An exposed tryptophan marks the binding site on Kinase-associated protein B. It sits on a strand, near a run of loops that carry histidines, arginines and a small hydrophobic patch.

Target sequence: MSEAKETTDFVKVTYKTGDYVGEVMDRDDRRVLVKVLVVLQHPTQGDLHSTHDPDAVMFHERRALSYTEKVWVPAQTAQPYTGAIPEYRESLRTALSIEMERIDRLKRWSERCMVNLETLRKDYGM

Starting minibinder, 81 residues: SEAEALLESYLAREGEYVDPADPLIDFLYIVVNNPRLLRQAREAVRLAQREYDRLAREDTYFFRENQDEIRQIIRYLRRQA

In silico complex, binder last:
């Protein structure tokens, strides 16, 4: 008696700070070729080597991987995925909205910090 | 040239990379962040364009994301040349 067959091979992967669900198209012991179906987390913007540096020389505009775009990821980083597969465009819209809100919160927090520090600078007489 | 030697060292290790474009990307990020190599931007562009064209011609796994990133860095380097 053969074992029950898995109907589709889905994985969760991280690629250049974005998180995705995709279908395994090929694999060996070193790497997995993944066809992207869902955006779980939109990639961060700017230089991957200088995080949070607004003056980075290359402030790279990083798009999410497109629907059905294929990428290689290290085999050990591809996690089996058994959850829902939402429609790609909706997943992209949601992921982008979440990332924009995260950045907006950081911006607003930083602005409030600067207000407090300016008050303190005045209090210190500097 | 120093830029050529650096690129060759990354290409020699291509088999250690998961993505065939990553050696070129690593080279380009070193150049962008190293003032001494950045002064050789014209040479770095020539080398990078040659390798980009090779990947586009010969590697079925040279995908859009890496093409876009390399093109952005090359565009920046051309402005420095």
């Amino acid at each position: 008696m053969s074992e029950a067959k898995e109907t589709t091979d889905f994985v969760k992967v991280t690629y250049k700070t974005g998180d995705y669900v995709g279908e395994v198209m090929d694999r060996d012991d070193r790497r997995v070729l993944v066809k992207v179906l869902v955006v779980l987390q939109h990639p961060t913007q700017g230089d991957l080597h200088s995080t949070h540096d607004p003056d980075a020389v290359m402030f790279h505009e990083r798009r999410a991987l497109s629907y059905t775009e294929k990428v290689w990821v290290p085999a050990q980083t591809a996690q089996p995925y058994t959850g829902a597969i939402p429609e790609y465009r909706e997943s992209l819209r949601t992921a982008l909205s979440i990332e924009m809100e995260r950045i907006d919160r950081l911006k607003r927090w930083s602005e409030r910090c600067m207000v407090n520090l300016e008050t303190l600078r005045k209090d210190y007489g500097m | 040239s120093e830029a050529e030697a650096l690129l060759e060292s990354y290409l020699a290790r291509e088999g250690e990379y998961v993505d065939p474009a990553d050696p070129l990307i690593d080279f380009l990020y070193i150049v962008v962040n190293n003032p001494r190599l950045l002064r050789q931007a014209r040479e770095a562009v020539r080398l990078a364009q040659r390798e980009y064209d090779r990947l586009a011609r010969e590697d079925t796994y040279f995908f859009r994301e890496n093409q876009d990133e390399i093109r952005q860095i090359i565009r920046y380097l051309r402005r420095q040349a």

At the start, binder loop residues V18 and Y61 rest against that tryptophan, target W72, while binder helices 2 and 4 face the target's loops. Each mutant is made from the working design, the best so far, and compared with it. All structures and effects here are computed from predicted complexes and their interfaces, and none is measured.

The first mutation examined is Y29F, and predicted binding is essentially unaffected by it. In binder helix 2, phenylalanine lies against target H49 just as tyrosine does, which suggests that the hydroxyl is dispensable. New contacts elsewhere, including a salt bridge from binder D22 to target K16, bring no net benefit. The working design keeps Y29.

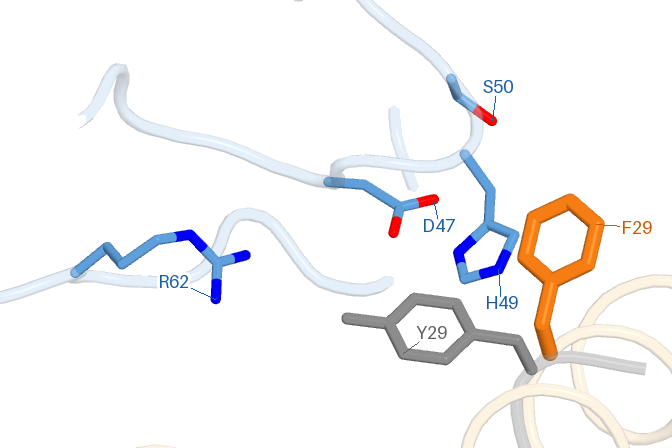
Binder Y29F, with the old side chain in gray, the new one in orange, and target D47, H49, S50 and R62 in blue. The close-ups each come from a single predicted structure, whose polar contacts are dashed; only those that persist from model to model count as bonds in the text.

Carrying Y17R, the binder is expected to attach about as firmly as before. The loop tyrosine uses its backbone to hydrogen-bond with target R30, whereas arginine only grazes target R30 and R31. Losing that bond appears to cost little, but nothing is gained and Y17 stays.

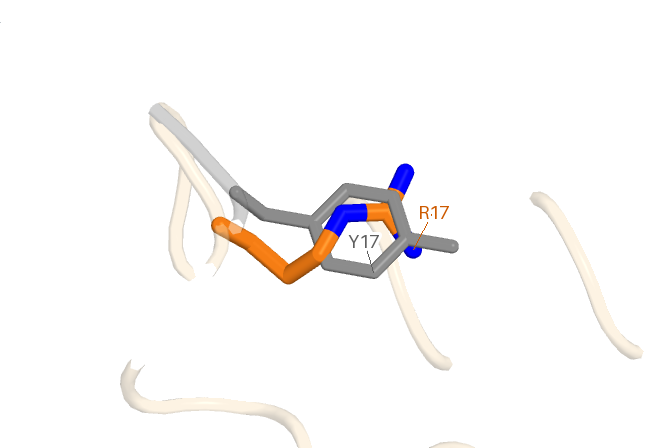
Binder Y17R, with no target residue near enough to be drawn.

I73Y improves predicted binding. Isoleucine in binder helix 4 hardly reaches target M58, but tyrosine settles against target M58 and H60 and hydrogen-bonds to the histidine. The longer aromatic side chain probably fills space that isoleucine leaves open, outweighing the loss of packing between binder E69 and target H60. I73Y enters the working design.

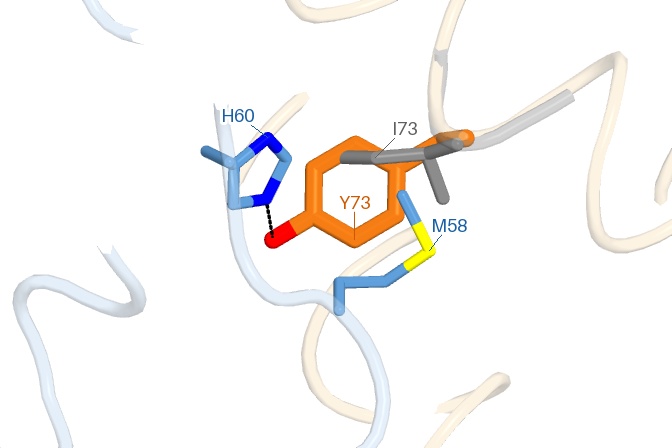
Binder I73Y beside target M58 and H60.

In the Y29S mutant, modelled recognition of the target is poorer. Binder Y29 now lies against target D47 and H49, but the serine mutant yields no reliable placement, so its contacts cannot be read. Since phenylalanine is tolerated here, the likely problem is the loss of a ring large enough to reach the target loop. Y29 is retained.

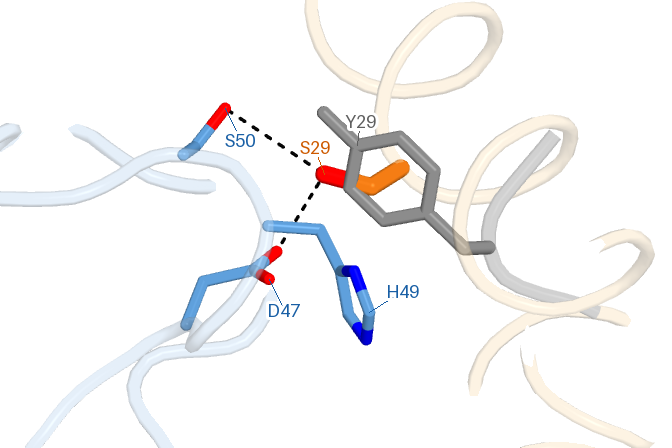
Binder Y29S with target D47, H49 and S50.

Here's the takeaway for F63S: predicted binding improves. The binder loop gives up phenylalanine's packing against target L33, K70 and V71, and serine instead touches and hydrogen-bonds to target Y15. Nearby, binder Y61 picks up target K70, and a backbone hydrogen bond to target E69 passes from binder E65 to R64. A small polar residue may let this segment settle more comfortably. F63S is carried forward.

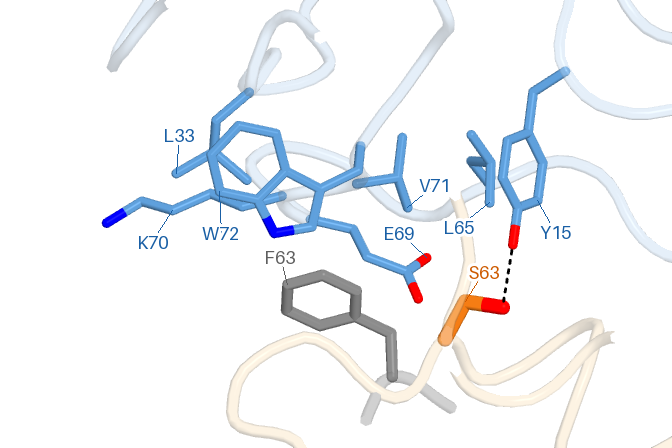
Binder F63S among target Y15, L33, L65, E69, K70, V71 and W72.

The D19N mutant is a keeper, predicted to bind far better. Aspartate in this binder loop hydrogen-bonds to target Y15, whereas asparagine bonds to the backbone of target W72. An amide can donate a hydrogen bond where a carboxylate cannot, which may help fasten the loop to the target strand. Elsewhere, binder E65 takes over from D22 in a salt bridge with target K16 and gains packing against target R63 and L65, while binder S63 loses its bond to target Y15. The working design now carries I73Y+F63S+D19N.

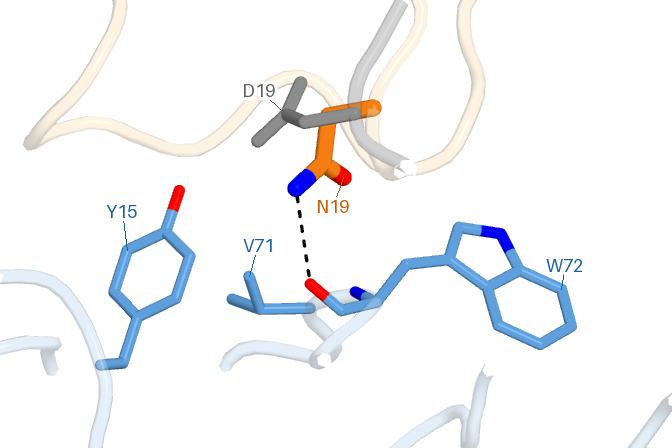
Binder D19N with target Y15, V71 and W72.

Next L38G is examined, and computed binding is little changed by it. Neither leucine nor glycine at this position in binder helix 3 makes lasting contact with the target. Glycine generally makes a helix less stable, though no such cost is evident at this interface. L38 stays.

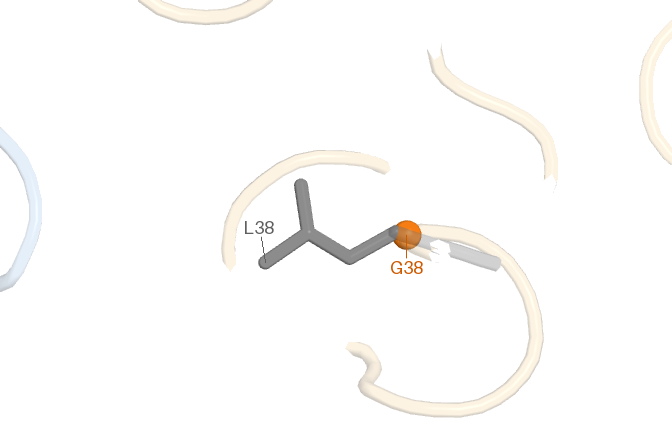
Binder L38G, with no target residue close enough to appear.

Carrying E65Q, the binder is predicted to hold on with roughly equal firmness. Glutamate in binder helix 4 forms a salt bridge with target K16 and a hydrogen bond with target Y15. Glutamine instead bonds to the backbone of target R63 and lies against target Y15, R62 and L65, while binder Q72 and Y73 gain hydrogen bonds to target H60. The exchange seems to balance out, and E65 remains.

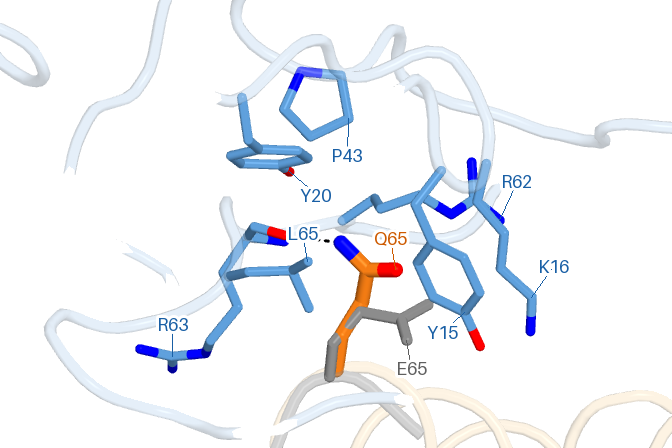
Binder E65Q amid target residues including Y15, K16, R62, R63 and L65.

Y61R weakens predicted binding. The binder's loop tyrosine spans target L33, K70 and W72, and arginine keeps L33 and W72 but loses K70. A flat ring probably covers this strand surface better than a flexible chain does, and a positive charge may be unwelcome beside the target lysine. The working design keeps Y61.

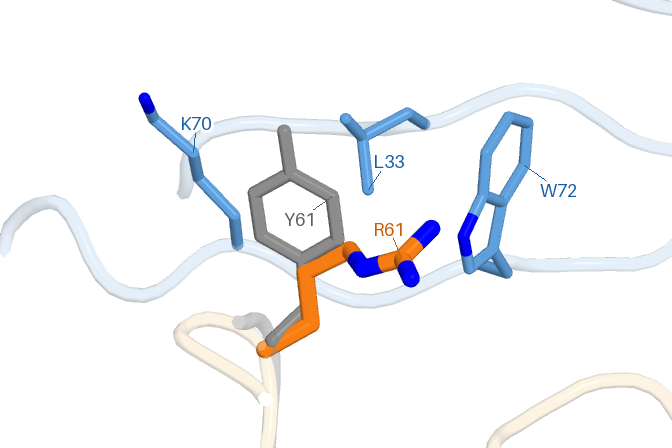
Binder Y61R with target L33, K70 and W72.

In the Q72Y mutant, recognition of the target is predicted to be poorer. Glutamine in binder helix 4 rests against target H60 and E61 and hydrogen-bonds to the E61 backbone. Tyrosine lies across target M58, F59 and H60 without that bond, and its binder neighbour Y73 loses its packing against H60. The added ring may therefore both remove a useful polar contact and crowd the ring already there. Q72 stays.

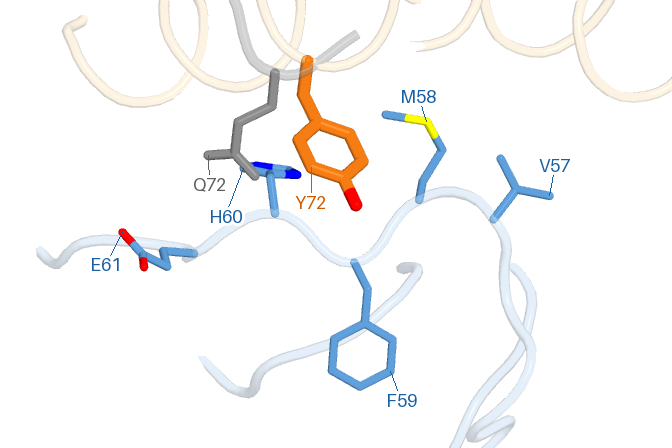
Binder Q72Y along target V57, M58, F59, H60 and E61.

The takeaway for Y29H is that modelled binding holds steady. Histidine in binder helix 2 meets target H49 as tyrosine does. Taken with the phenylalanine and serine mutants, this suggests that the position needs a flat ring and cares little about its polarity. Y29H is not adopted.

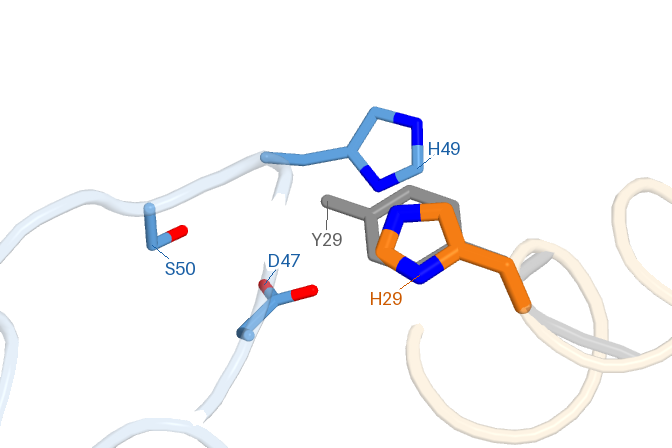
Binder Y29H near target D47, H49 and S50.

The Y76R mutant shows no real gain or loss in predicted binding. Tyrosine in binder helix 4 covers target V57 and M58, while arginine reaches only M58. The hydrocarbon part of the arginine side chain may stand in adequately for the ring on this hydrophobic patch. Y76 is kept.

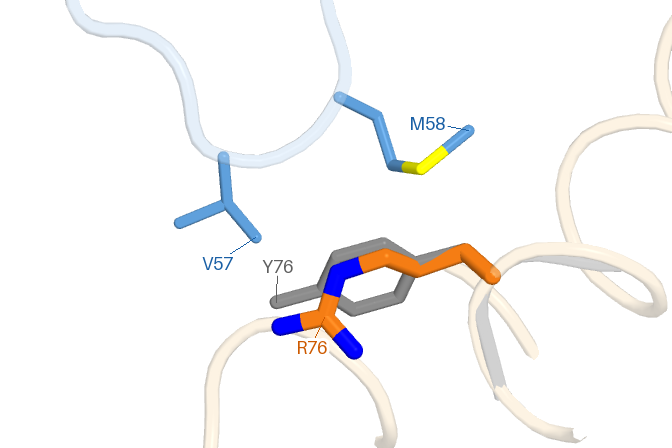
Binder Y76R with target V57 and M58.

Here R64V is examined, and predicted binding is largely unaffected. Binder R64, in helix 4, holds its positive charge close to target R63. Valine removes that pairing of like charges while preserving the packing against R63 and the backbone hydrogen bond to target E69. Any relief may be small, or offset by binder V32 losing touch with target V57. R64 remains.

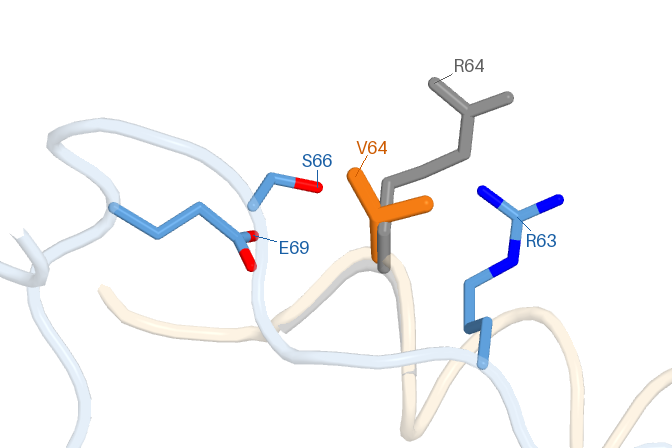
Binder R64V with target R63, S66 and E69.

Carrying Y76F, the binder is expected to attach with much the same firmness. Phenylalanine covers target V57 and M58 as tyrosine does, although binder V32 slips off V57. The hydroxyl seems to add little against these nonpolar side chains, and the working design is unchanged.

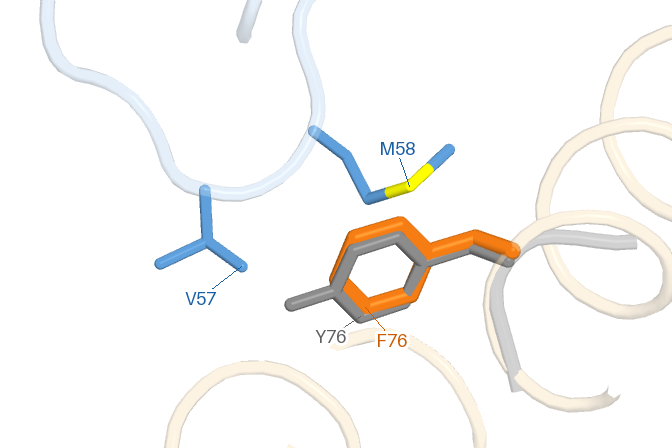
Binder Y76F beside target V57 and M58.

D68Q has no clear effect on predicted binding. Aspartate in binder helix 4 forms a salt bridge with target R63. Glutamine stays against that arginine but hydrogen-bonds to its backbone and to target E61, while binder Q72 and Y73 gain bonds to target H60. Neutral hydrogen bonds apparently make up for the charge pair without bettering it, so D68 stays.

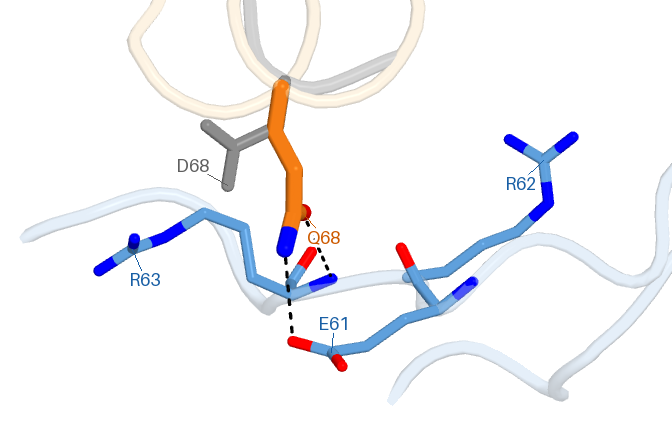
Binder D68Q with target E61, R62 and R63.

In the V18Y mutant, modelled recognition is intact. Either loop residue makes a backbone hydrogen bond to target R31 and touches target W72 and P74, but tyrosine trades packing against target V73 for R31. Binder Y61 also loses target W72, and binder V32 loses target V57. The extra bulk seems only to redistribute contact, and V18 is retained.

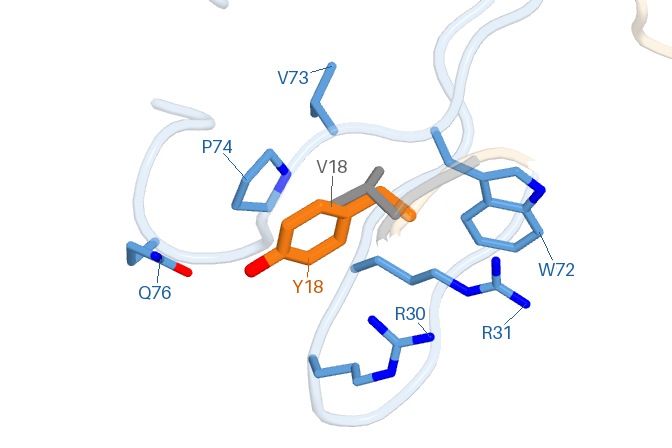
Binder V18Y among target R30, R31, W72, V73, P74 and Q76.

For E69L, the takeaway is that predicted binding holds steady. Binder E69, in helix 4, forms salt bridges with target K16 and R62 and rests against target H60. Leucine gives up the bridges, keeps H60 and reaches target L48, while binder Y29 gains a hydrogen bond to target D47. The new contacts may compensate, or the bridges may be worth little in competition with water. The binder keeps E69.

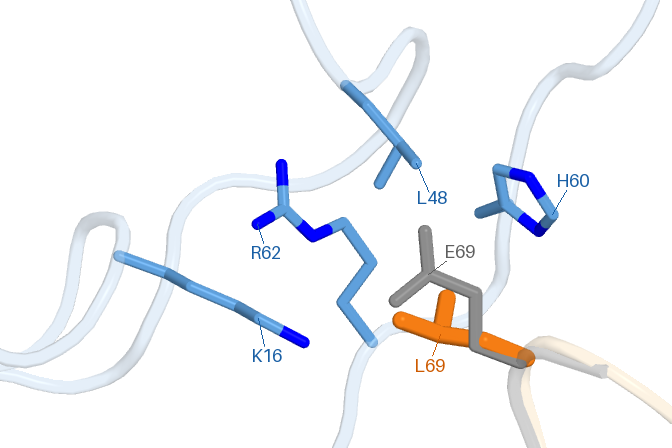
Binder E69L with target K16, L48, H60 and R62.

The E69P mutant is one to drop, predicted to bind far worse. Proline still touches target H60 but forms no salt bridges with target K16 and R62. Leucine loses those without penalty, so the likelier cause is proline's rigid ring and missing backbone amide hydrogen, which can distort helix 4. Distant changes fit that reading: binder V18 loses its hydrogen bond to target R31, and binder N19 loses its bond to target W72.

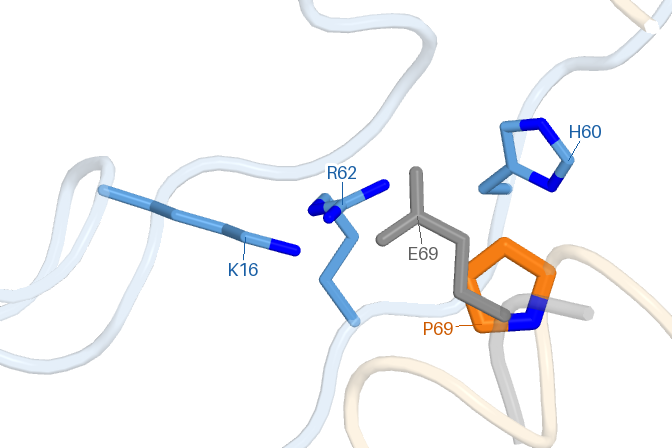
Binder E69P with target K16, H60 and R62.

Here Y76W is examined, and computed binding is about the same. Tryptophan lies on target V57 and M58, as tyrosine and phenylalanine do. Its larger ring finds no new partner, which suggests that this patch has little more to offer. Y76 stays.

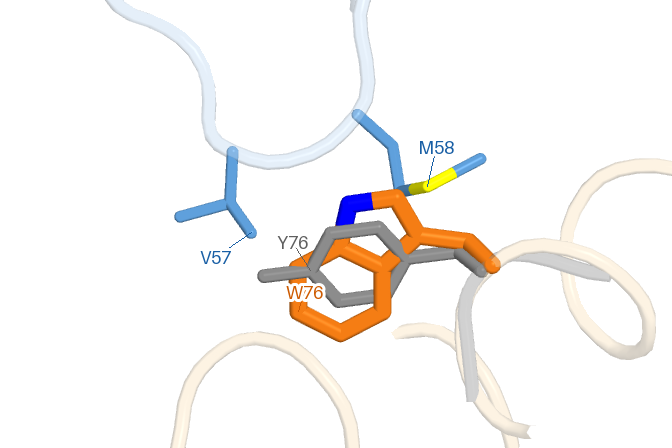
Binder Y76W near target V57 and M58.

The best design overall carries D19N+F63S+I73Y. It is predicted to bind far better than the start, and its interface is modelled with confidence.

Final sequence: SEAEALLESYLAREGEYVNPADPLIDFLYIVVNNPRLLRQAREAVRLAQREYDRLAREDTYFSRENQDEIRQYIRYLRRQA

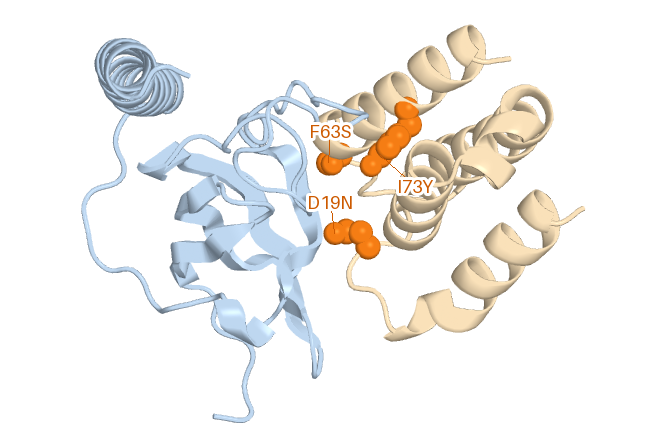
The whole final complex, with the target in pale blue, the binder in pale orange and the side chains that differ from the start as orange spheres.

Along the target's strands, the predictions favor binder loops that combine backbone hydrogen bonds with close packing. Binder position 19 prefers asparagine to aspartate, apparently to bond with the backbone of target W72. Position 18 accepts valine or tyrosine while its backbone holds target R31. Position 61 prefers tyrosine to arginine over target L33, K70 and W72, yet nearby position 63 does better with a small polar serine than with phenylalanine.

Along the target's loops, the predictions favor a ring at binder position 29 against target H49, glutamine at 72 to reach the backbone of target E61, and tyrosine at 73 against target M58 and H60. Position 76 accepts tyrosine, phenylalanine, tryptophan or arginine, all of which reach target M58. The charges at binder positions 64, 65, 68 and 69 can each be replaced by a suitable neutral residue with little predicted change. The changes to avoid are shrinking position 29 to serine, placing arginine at 61, putting a bulky ring at 72 and, above all, introducing proline at 69 in the helix that carries much of the interface.